A lone tryptophan sits in a loop of our target, a DUF3783 domain-containing protein from Lachnospiraceae. Nearby runs a helix that mixes charged glutamates with greasy side chains, and together they form much of the site for a 119-residue nanobody. We'll compare a ranked series of its variants, each built on the best design so far. All structures and binding outcomes here are computed, with nothing measured at the bench.

The target: MAQTILLFRINRDKYAVVQNVCRTLGIRIIDVARKDYSQKLGTLAQIQGFTREAKKYDGPEFPAEMLIFSEMNSDQVDVFLAEYKKSGVEPIALKAVITGNNIFWTAERTQKELLREHLFMSNIYKSNM

The starting nanobody: EVQLVESGGGLVQPGGSLTLSCAASGSSISNYLMAWYRQAPGKKRELVAGIGRFLMIKYMDSVKGRFTISRDNAKNSVYLQMNSLRAEDTAVYYCAALLFEPENPRFYWGQGTLVTVSS

Backbone model:
Amino acid sequence: MAQTILLFRINRDKYAVVQNVCRTLGIRIIDVARKDYSQKLGTLAQIQGFTREAKKYDGPEFPAEMLIFSEMNSDQVDVFLAEYKKSGVEPIALKAVITGNNIFWTAERTQKELLREHLFMSNIYKSNM
Amino acid sequence: EVQLVESGGGLVQPGGSLTLSCAASGSSISNYLMAWYRQAPGKKRELVAGIGRFLMIKYMDSVKGRFTISRDNAKNSVYLQMNSLRAEDTAVYYCAALLFEPENPRFYWGQGTLVTVSS
């Protein structure tokens, strides 16, 4: 099982940092094309047992950059994040780990859920609940 | 409605370790953001660590590297492993469940467990 990162509409300077970190750590990168945003995460991450569906995504580009970890445990995720942070480039705000549940979600659904959670968590921290 | 019960608090010497547990009942925690907060006497309740539905984690700066939050959705439980404890970690620790419904977010709290770090 190979460590993999899925990338969605990542800015040029952040993409370069991800490439360098992944090269150093031996992590495979899959840059997901917009037409594939209606595919399941398992399909996009090339997980055994998932097949490409015929439909294409014809909606708008995602409103925010997104990065999804596949086949990576919490320690491996932490190493990637630490190496990325050394670059000084802005973090990618929407991040997730593929789980047994969300592996069946489309990239589009995942983006919507992550954005909602991110904004919710940001509000909680700001308001000092 | 989810109910939360913390356990594992106690008296420990500086440099010691404790594991806090939070057992949830009434609902599955799989759709909740889970967190540990703490409140020392005379202080505001503050976030110690949070873990999202997608397993992304946040720690307050003073505990990063010493504390580890984890969740086990199958056991409906959340844990806080506390290592290298310091006197300033003394507080009542609360487990929190944050139901992520953007239009009607809800917070549920346990009753707390006391952690005392003292020589």

Numbering runs sequentially along each chain, without an antibody scheme. At the start, the binder's CDR2 loop sets F54 against that tryptophan, W105, while its R53 forms salt bridges with target E113 and E117. Binder L33 in CDR1 joins L98, F100 and P105 in CDR3 around the helix's F120.

Round 1 tries F107V in CDR3. The takeaway: predicted binding holds steady. Phenylalanine rests against target I124, whereas the shorter valine finds no lasting partner. Elsewhere, binder R45 picks up target M129 and binder F54 loses target E117. The ring looks dispensable, but the starting design stays.

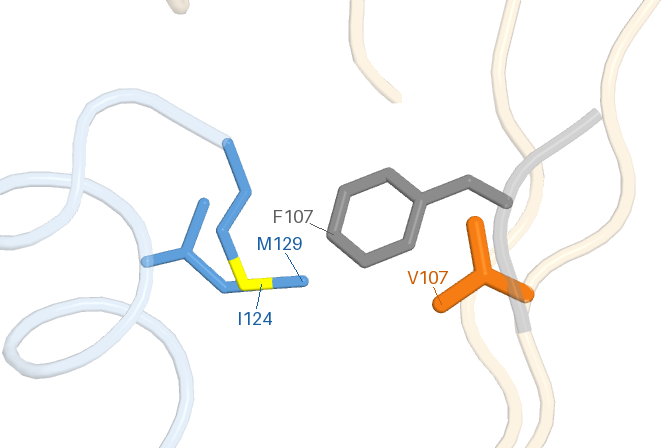
F107V near target I124 and M129, with the old side chain in gray, the new one in orange and target residues in blue. Here and below, any dashes link polar atoms that lie close in one sampled model; a bond that most other predictions lack is treated as absent in the text.

Round 2 enters L99V, also in CDR3, and the prediction is essentially unchanged from the best design so far. Leucine and valine both merely graze target F120, so there is probably little to gain or lose. We keep L99.

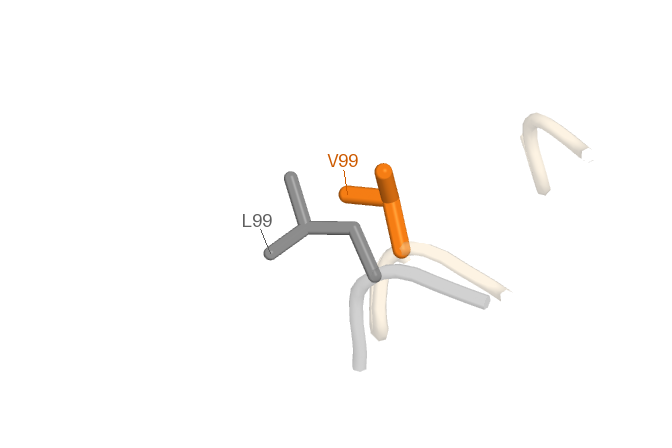
L99V, with no target residue close enough to be drawn.

Round 3 moves next door with L98V, and the modelled grip is tighter than before. Leucine touches target F120 and I124, while valine keeps only F120. The gains lie elsewhere: binder L47 reaches target I124, binder L55 meets target V97, and binder R53 hydrogen-bonds to the backbone of target E113, though binder F54 loses target E117. A smaller side chain may let the surrounding interface settle. L98V carries forward.

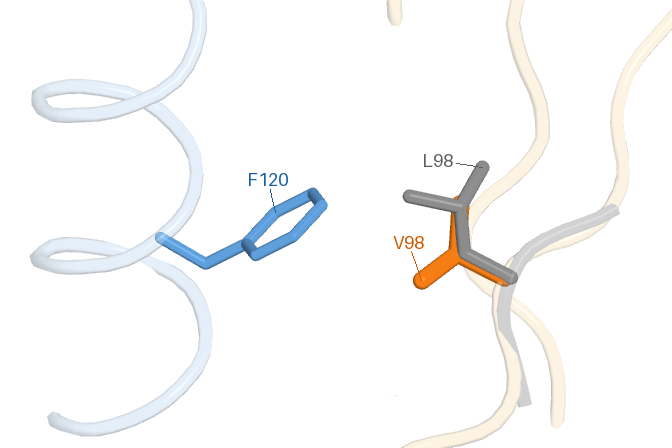
L98V beside target F120, with the old binder laid onto the new pose.

Round 4 tests F54S in CDR2. Relative to the best design so far, it is predicted to bind far worse. The phenylalanine nestles among target A96, N102, W105, T110, E113 and L114, and its backbone hydrogen-bonds to that of target V97. With serine, the binder cannot be placed reliably. A small polar group presumably cannot fill the ring's space, and F54 stays.

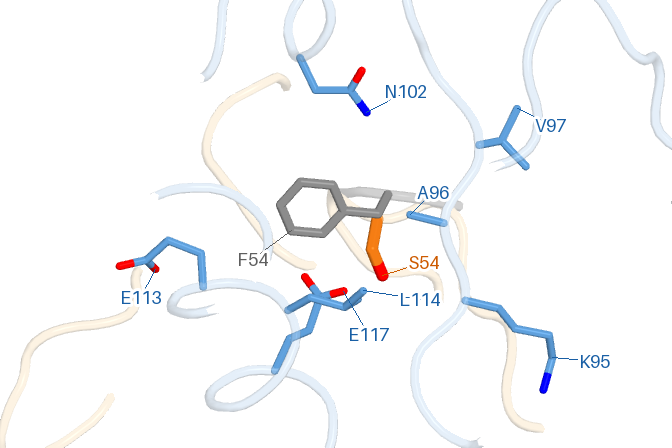
F54S laid onto the earlier design's pose, near target A96, V97, N102 and L114.

Round 5 pairs R53S in CDR2 with E101Q in CDR3. The takeaway: computed binding deteriorates sharply. Serine cannot reproduce arginine's salt bridges to target E113 and E117. Binder E101 bonds to target R116 through its backbone, which glutamine could in principle do too. That points toward R53S, but the substitutions come together and the variant has no dependable pose to inspect. Neither is kept.

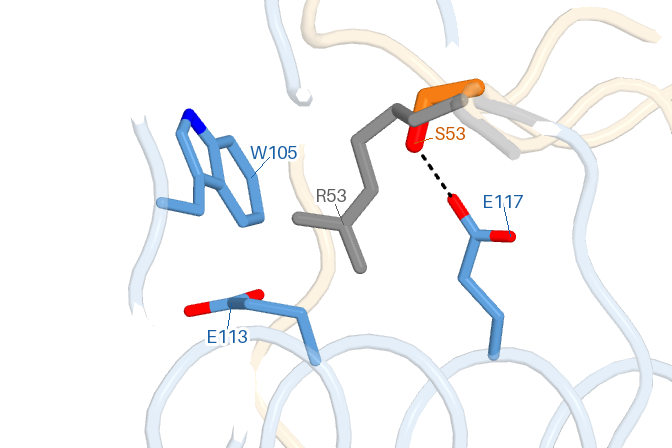
R53S with target W105, E113 and E117.

Round 6 enters F54S with E101G, a predicted regression from the best design so far. Serine trades the ring's broad packing for hydrogen bonds to target E117, while glycine preserves the backbone bond to target R116. Binder L55 and M56 gain target F69 and M121, respectively. The drop is milder than with F54S alone, though the contacts don't establish why. The pair is set aside.

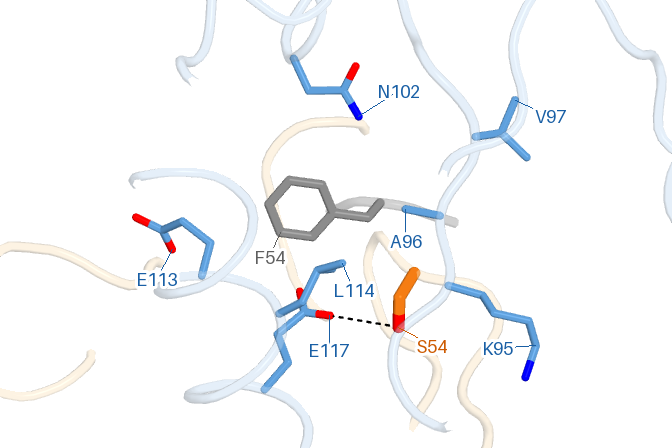
F54S among target residues including V97, N102 and E117.

Round 7 combines K58Q in CDR2 with N104G in CDR3, and the expected grip is tighter than before. Lysine leans on target M121, while glutamine reaches both M121 and Y125. A neutral amide may sit more comfortably than a charge beside these largely nonpolar side chains, at least in this pose. Binder position 104 has no persistent contact either way. Both substitutions carry forward.

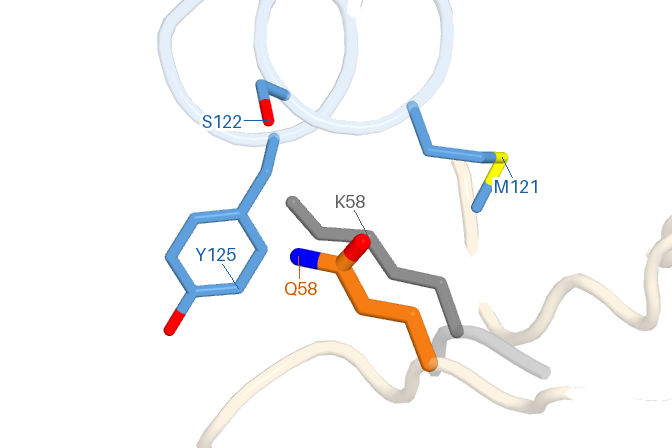
K58Q beside target M121, S122 and Y125.

Round 8 tries L33Y in CDR1 with F54V. Relative to the best design so far, the pair is expected to bind far worse, and no trustworthy pose emerges. Tyrosine may crowd the spot where leucine meets target E117, F120 and M121. Valine is hydrophobic but probably too short to stand in for the ring by target W105. Either could be responsible, and both are dropped.

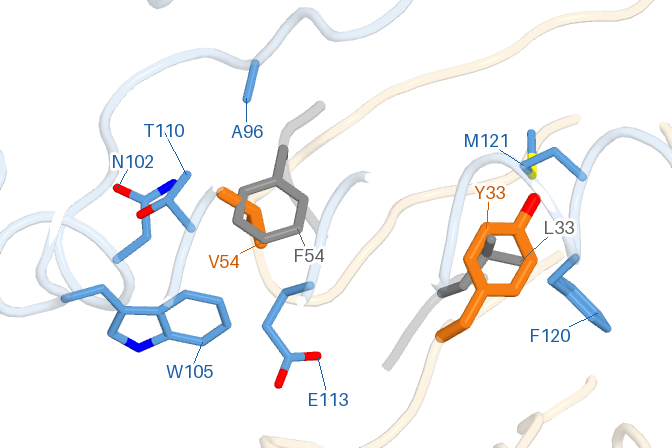
F54V and L33Y with target residues including N102, W105, F120 and M121.

Round 9 enlarges two CDR3 aromatics with F100Y and F107W. The takeaway: predicted binding deteriorates. Tyrosine keeps target R116 and F120 but loses E117. Tryptophan adds target I124 to the F120 contact its position now makes, and binder L47 gains target N128. Extra contact evidently guarantees nothing. The added bulk or hydroxyl may fit poorly, and both phenylalanines stay.

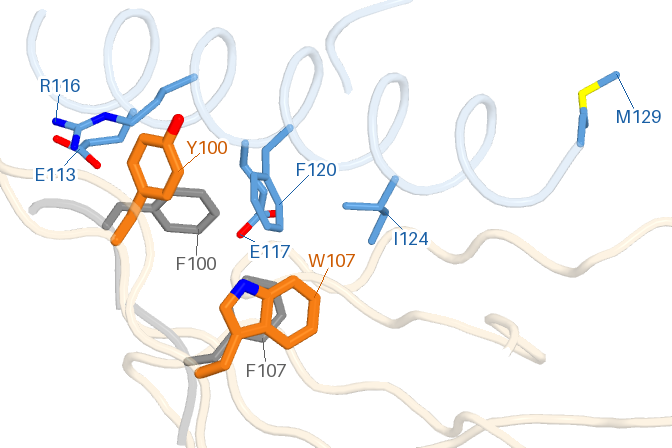
F100Y and F107W near target R116, E117, F120 and I124.

Round 10 enters F54K with E101Q, a large computed step back from the best design so far. The variant's placement is uncertain. Beforehand, binder E101 only brushes target R116, while F54 is surrounded by the site around target W105. Putting a flexible, charged lysine there seems the likelier problem, though it isn't tested alone. Neither substitution survives.

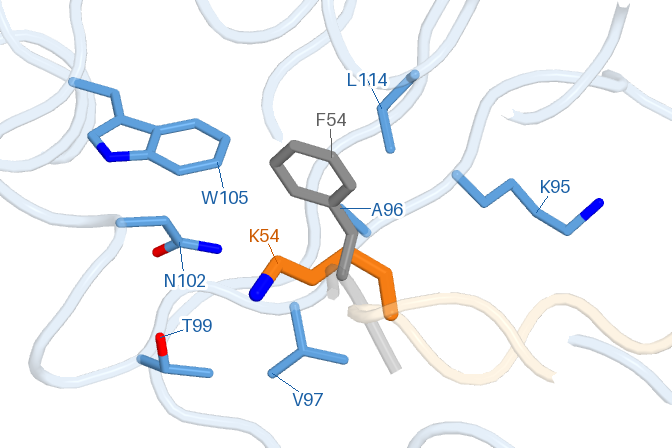
F54K near target A96, V97, N102, W105 and L114.

Round 11 puts lysine back with Q58K, and the modelled grip is looser than before. The contact with target M121 remains, but the one with Y125 goes. Because binder G104 is untouched, this isolates position 58 and supports glutamine's contribution in round 7. Q58 stays.

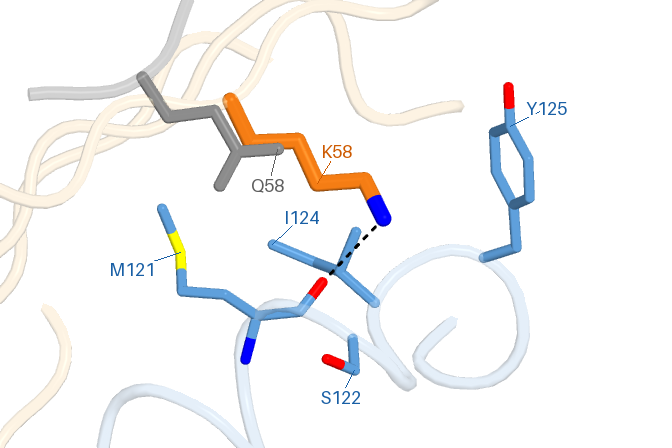
Q58K with target M121, S122, I124 and Y125.

Round 12 makes two CDR2 substitutions, F54L and Y59R. Relative to the best design so far, predicted binding is far worse. Leucine retains target A96, N102, W105 and L114 and the backbone bond to V97, but gives up T110, E113 and E117. Binder R53 gains packing against target E117 while losing its bond to the E113 backbone. Either residue at binder position 59 only skims target Y125. Leucine may be a poor substitute for a flat ring, although the new arginine could also cost something. Both are discarded.

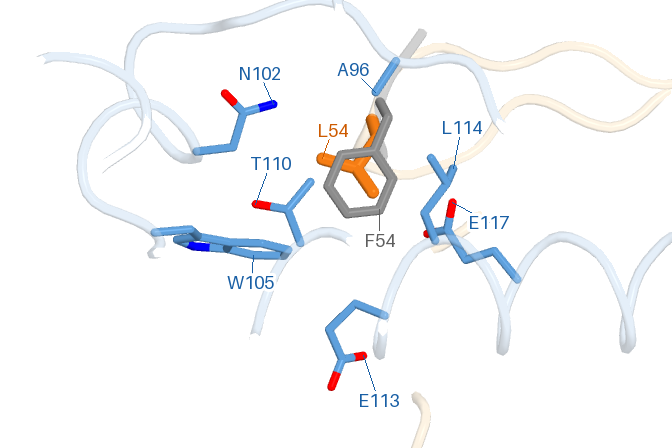
F54L among target A96, N102, W105, T110 and L114.

Round 13 shortens a CDR3 side chain with E101D. The takeaway: expected binding holds steady. A glancing contact with target R116 becomes a hydrogen bond from the binder's backbone. The charge is conserved and that bond needs no particular side chain, which may explain the tie. We keep E101.

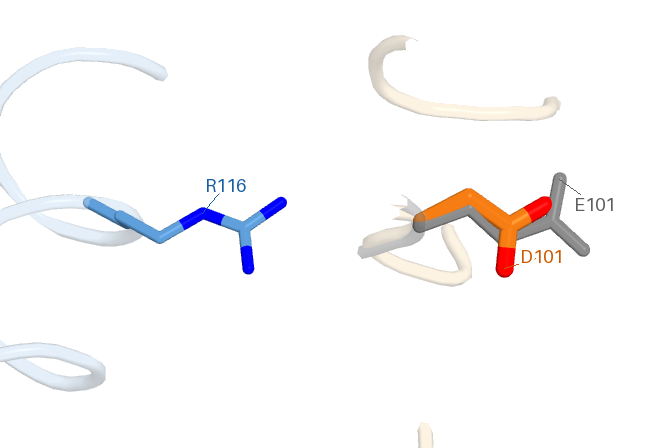
E101D beside target R116.

Round 14 enters L33R with R53K, a steep predicted regression from the best design so far. The new arginine forms a salt bridge with target E117 and keeps M121, but loses F120. The lysine touches target W105 and bridges to E113, without the old links to E117. The binder also loses L47's contact with target I124 and D61's hydrogen bond to target Y125. Both glutamates still have positive partners, so charge pairing alone seems insufficient. Neither substitution is kept.

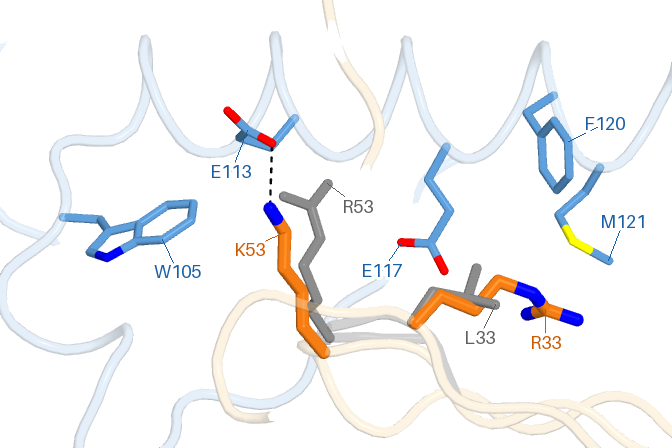
R53K and L33R with target W105, E113, E117, F120 and M121.

Round 15 combines Q58K with F107V, and the computed grip is far tighter than before. Lysine again keeps target M121 and loses Y125, while valine maintains the contact with target F120. More broadly, the pose shifts. Binder L55 leaves target T99 for F69, V77 and K95, and binder F54 releases target E113 and L114.

Alone, Q58K ranks worse, and F107V is neutral in the starting design. Together, on this background, they may allow a pose that gives L55 a better hydrophobic seat. Both carry forward.

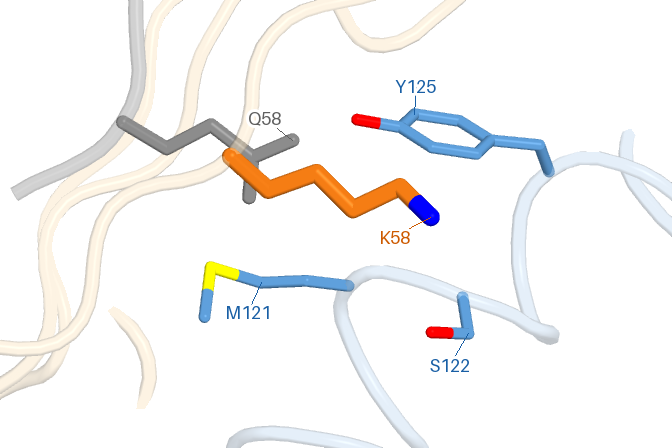
Q58K next to target M121, S122 and Y125.

Round 16 tries P105Y in CDR3. Relative to the best design so far, it is predicted to bind about the same. Tyrosine keeps proline's contact with target F120, and both leans on target Y125 and hydrogen-bonds to its backbone. Binder M56 gains target E117, and binder G104's backbone bonds to target R116. The contacts don't explain why these additions bring no benefit. P105 stays.

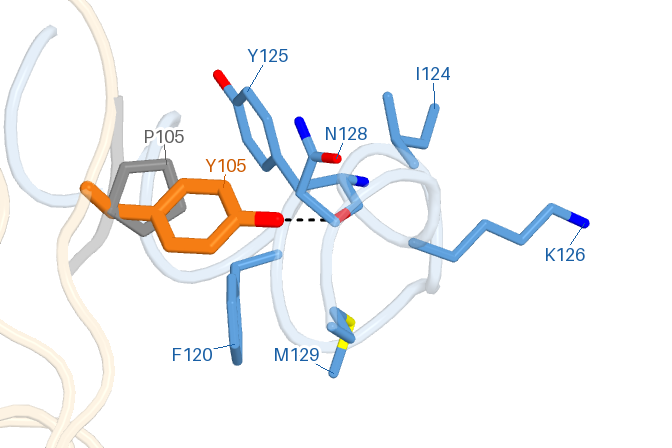
P105Y near target F120, I124 and Y125.

The best design overall comes from round 15. It carries L98V, N104G and F107V, with position 58 back at its original lysine. Its predicted binding is far better than the start's, and its interface is modelled with confidence.

Its sequence: EVQLVESGGGLVQPGGSLTLSCAASGSSISNYLMAWYRQAPGKKRELVAGIGRFLMIKYMDSVKGRFTISRDNAKNSVYLQMNSLRAEDTAVYYCAAVLFEPEGPRVYWGQGTLVTVSS

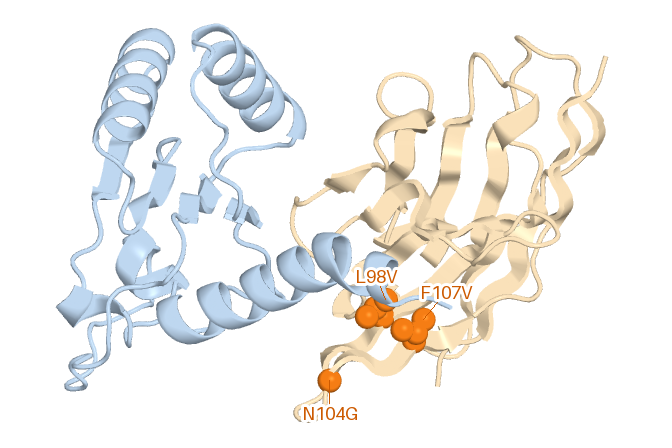
The whole final complex, with the target in pale blue, the binder in pale orange and side chains that differ from the start as orange spheres.

So what does this target want? The predictions favor a binder anchored by CDR2. That means phenylalanine at 54 against target W105, with its backbone bonded to target V97, and arginine at 53 spanning target E113 and E117, though that arginine is only ever changed alongside another residue. Hydrophobic side chains follow, with binder L55 against target F69 and V77, and binder M56 against target L94, L114 and M121.

Around target F120, the predictions favor a nonpolar collar of binder L33, V98, F100, P105 and V107, kept compact at 98 and 107. Binder position 58 depends on context: glutamine ranks higher alongside F107, while the best design pairs lysine with V107. Positions 99, 101 and 105 show some tolerance. Above all, the predictions argue against replacing F54, since every variant without it ranks lower. With less certainty, they also argue against giving up R53, putting a bulky or charged residue at 33, or enlarging the rings at 100 and 107 together.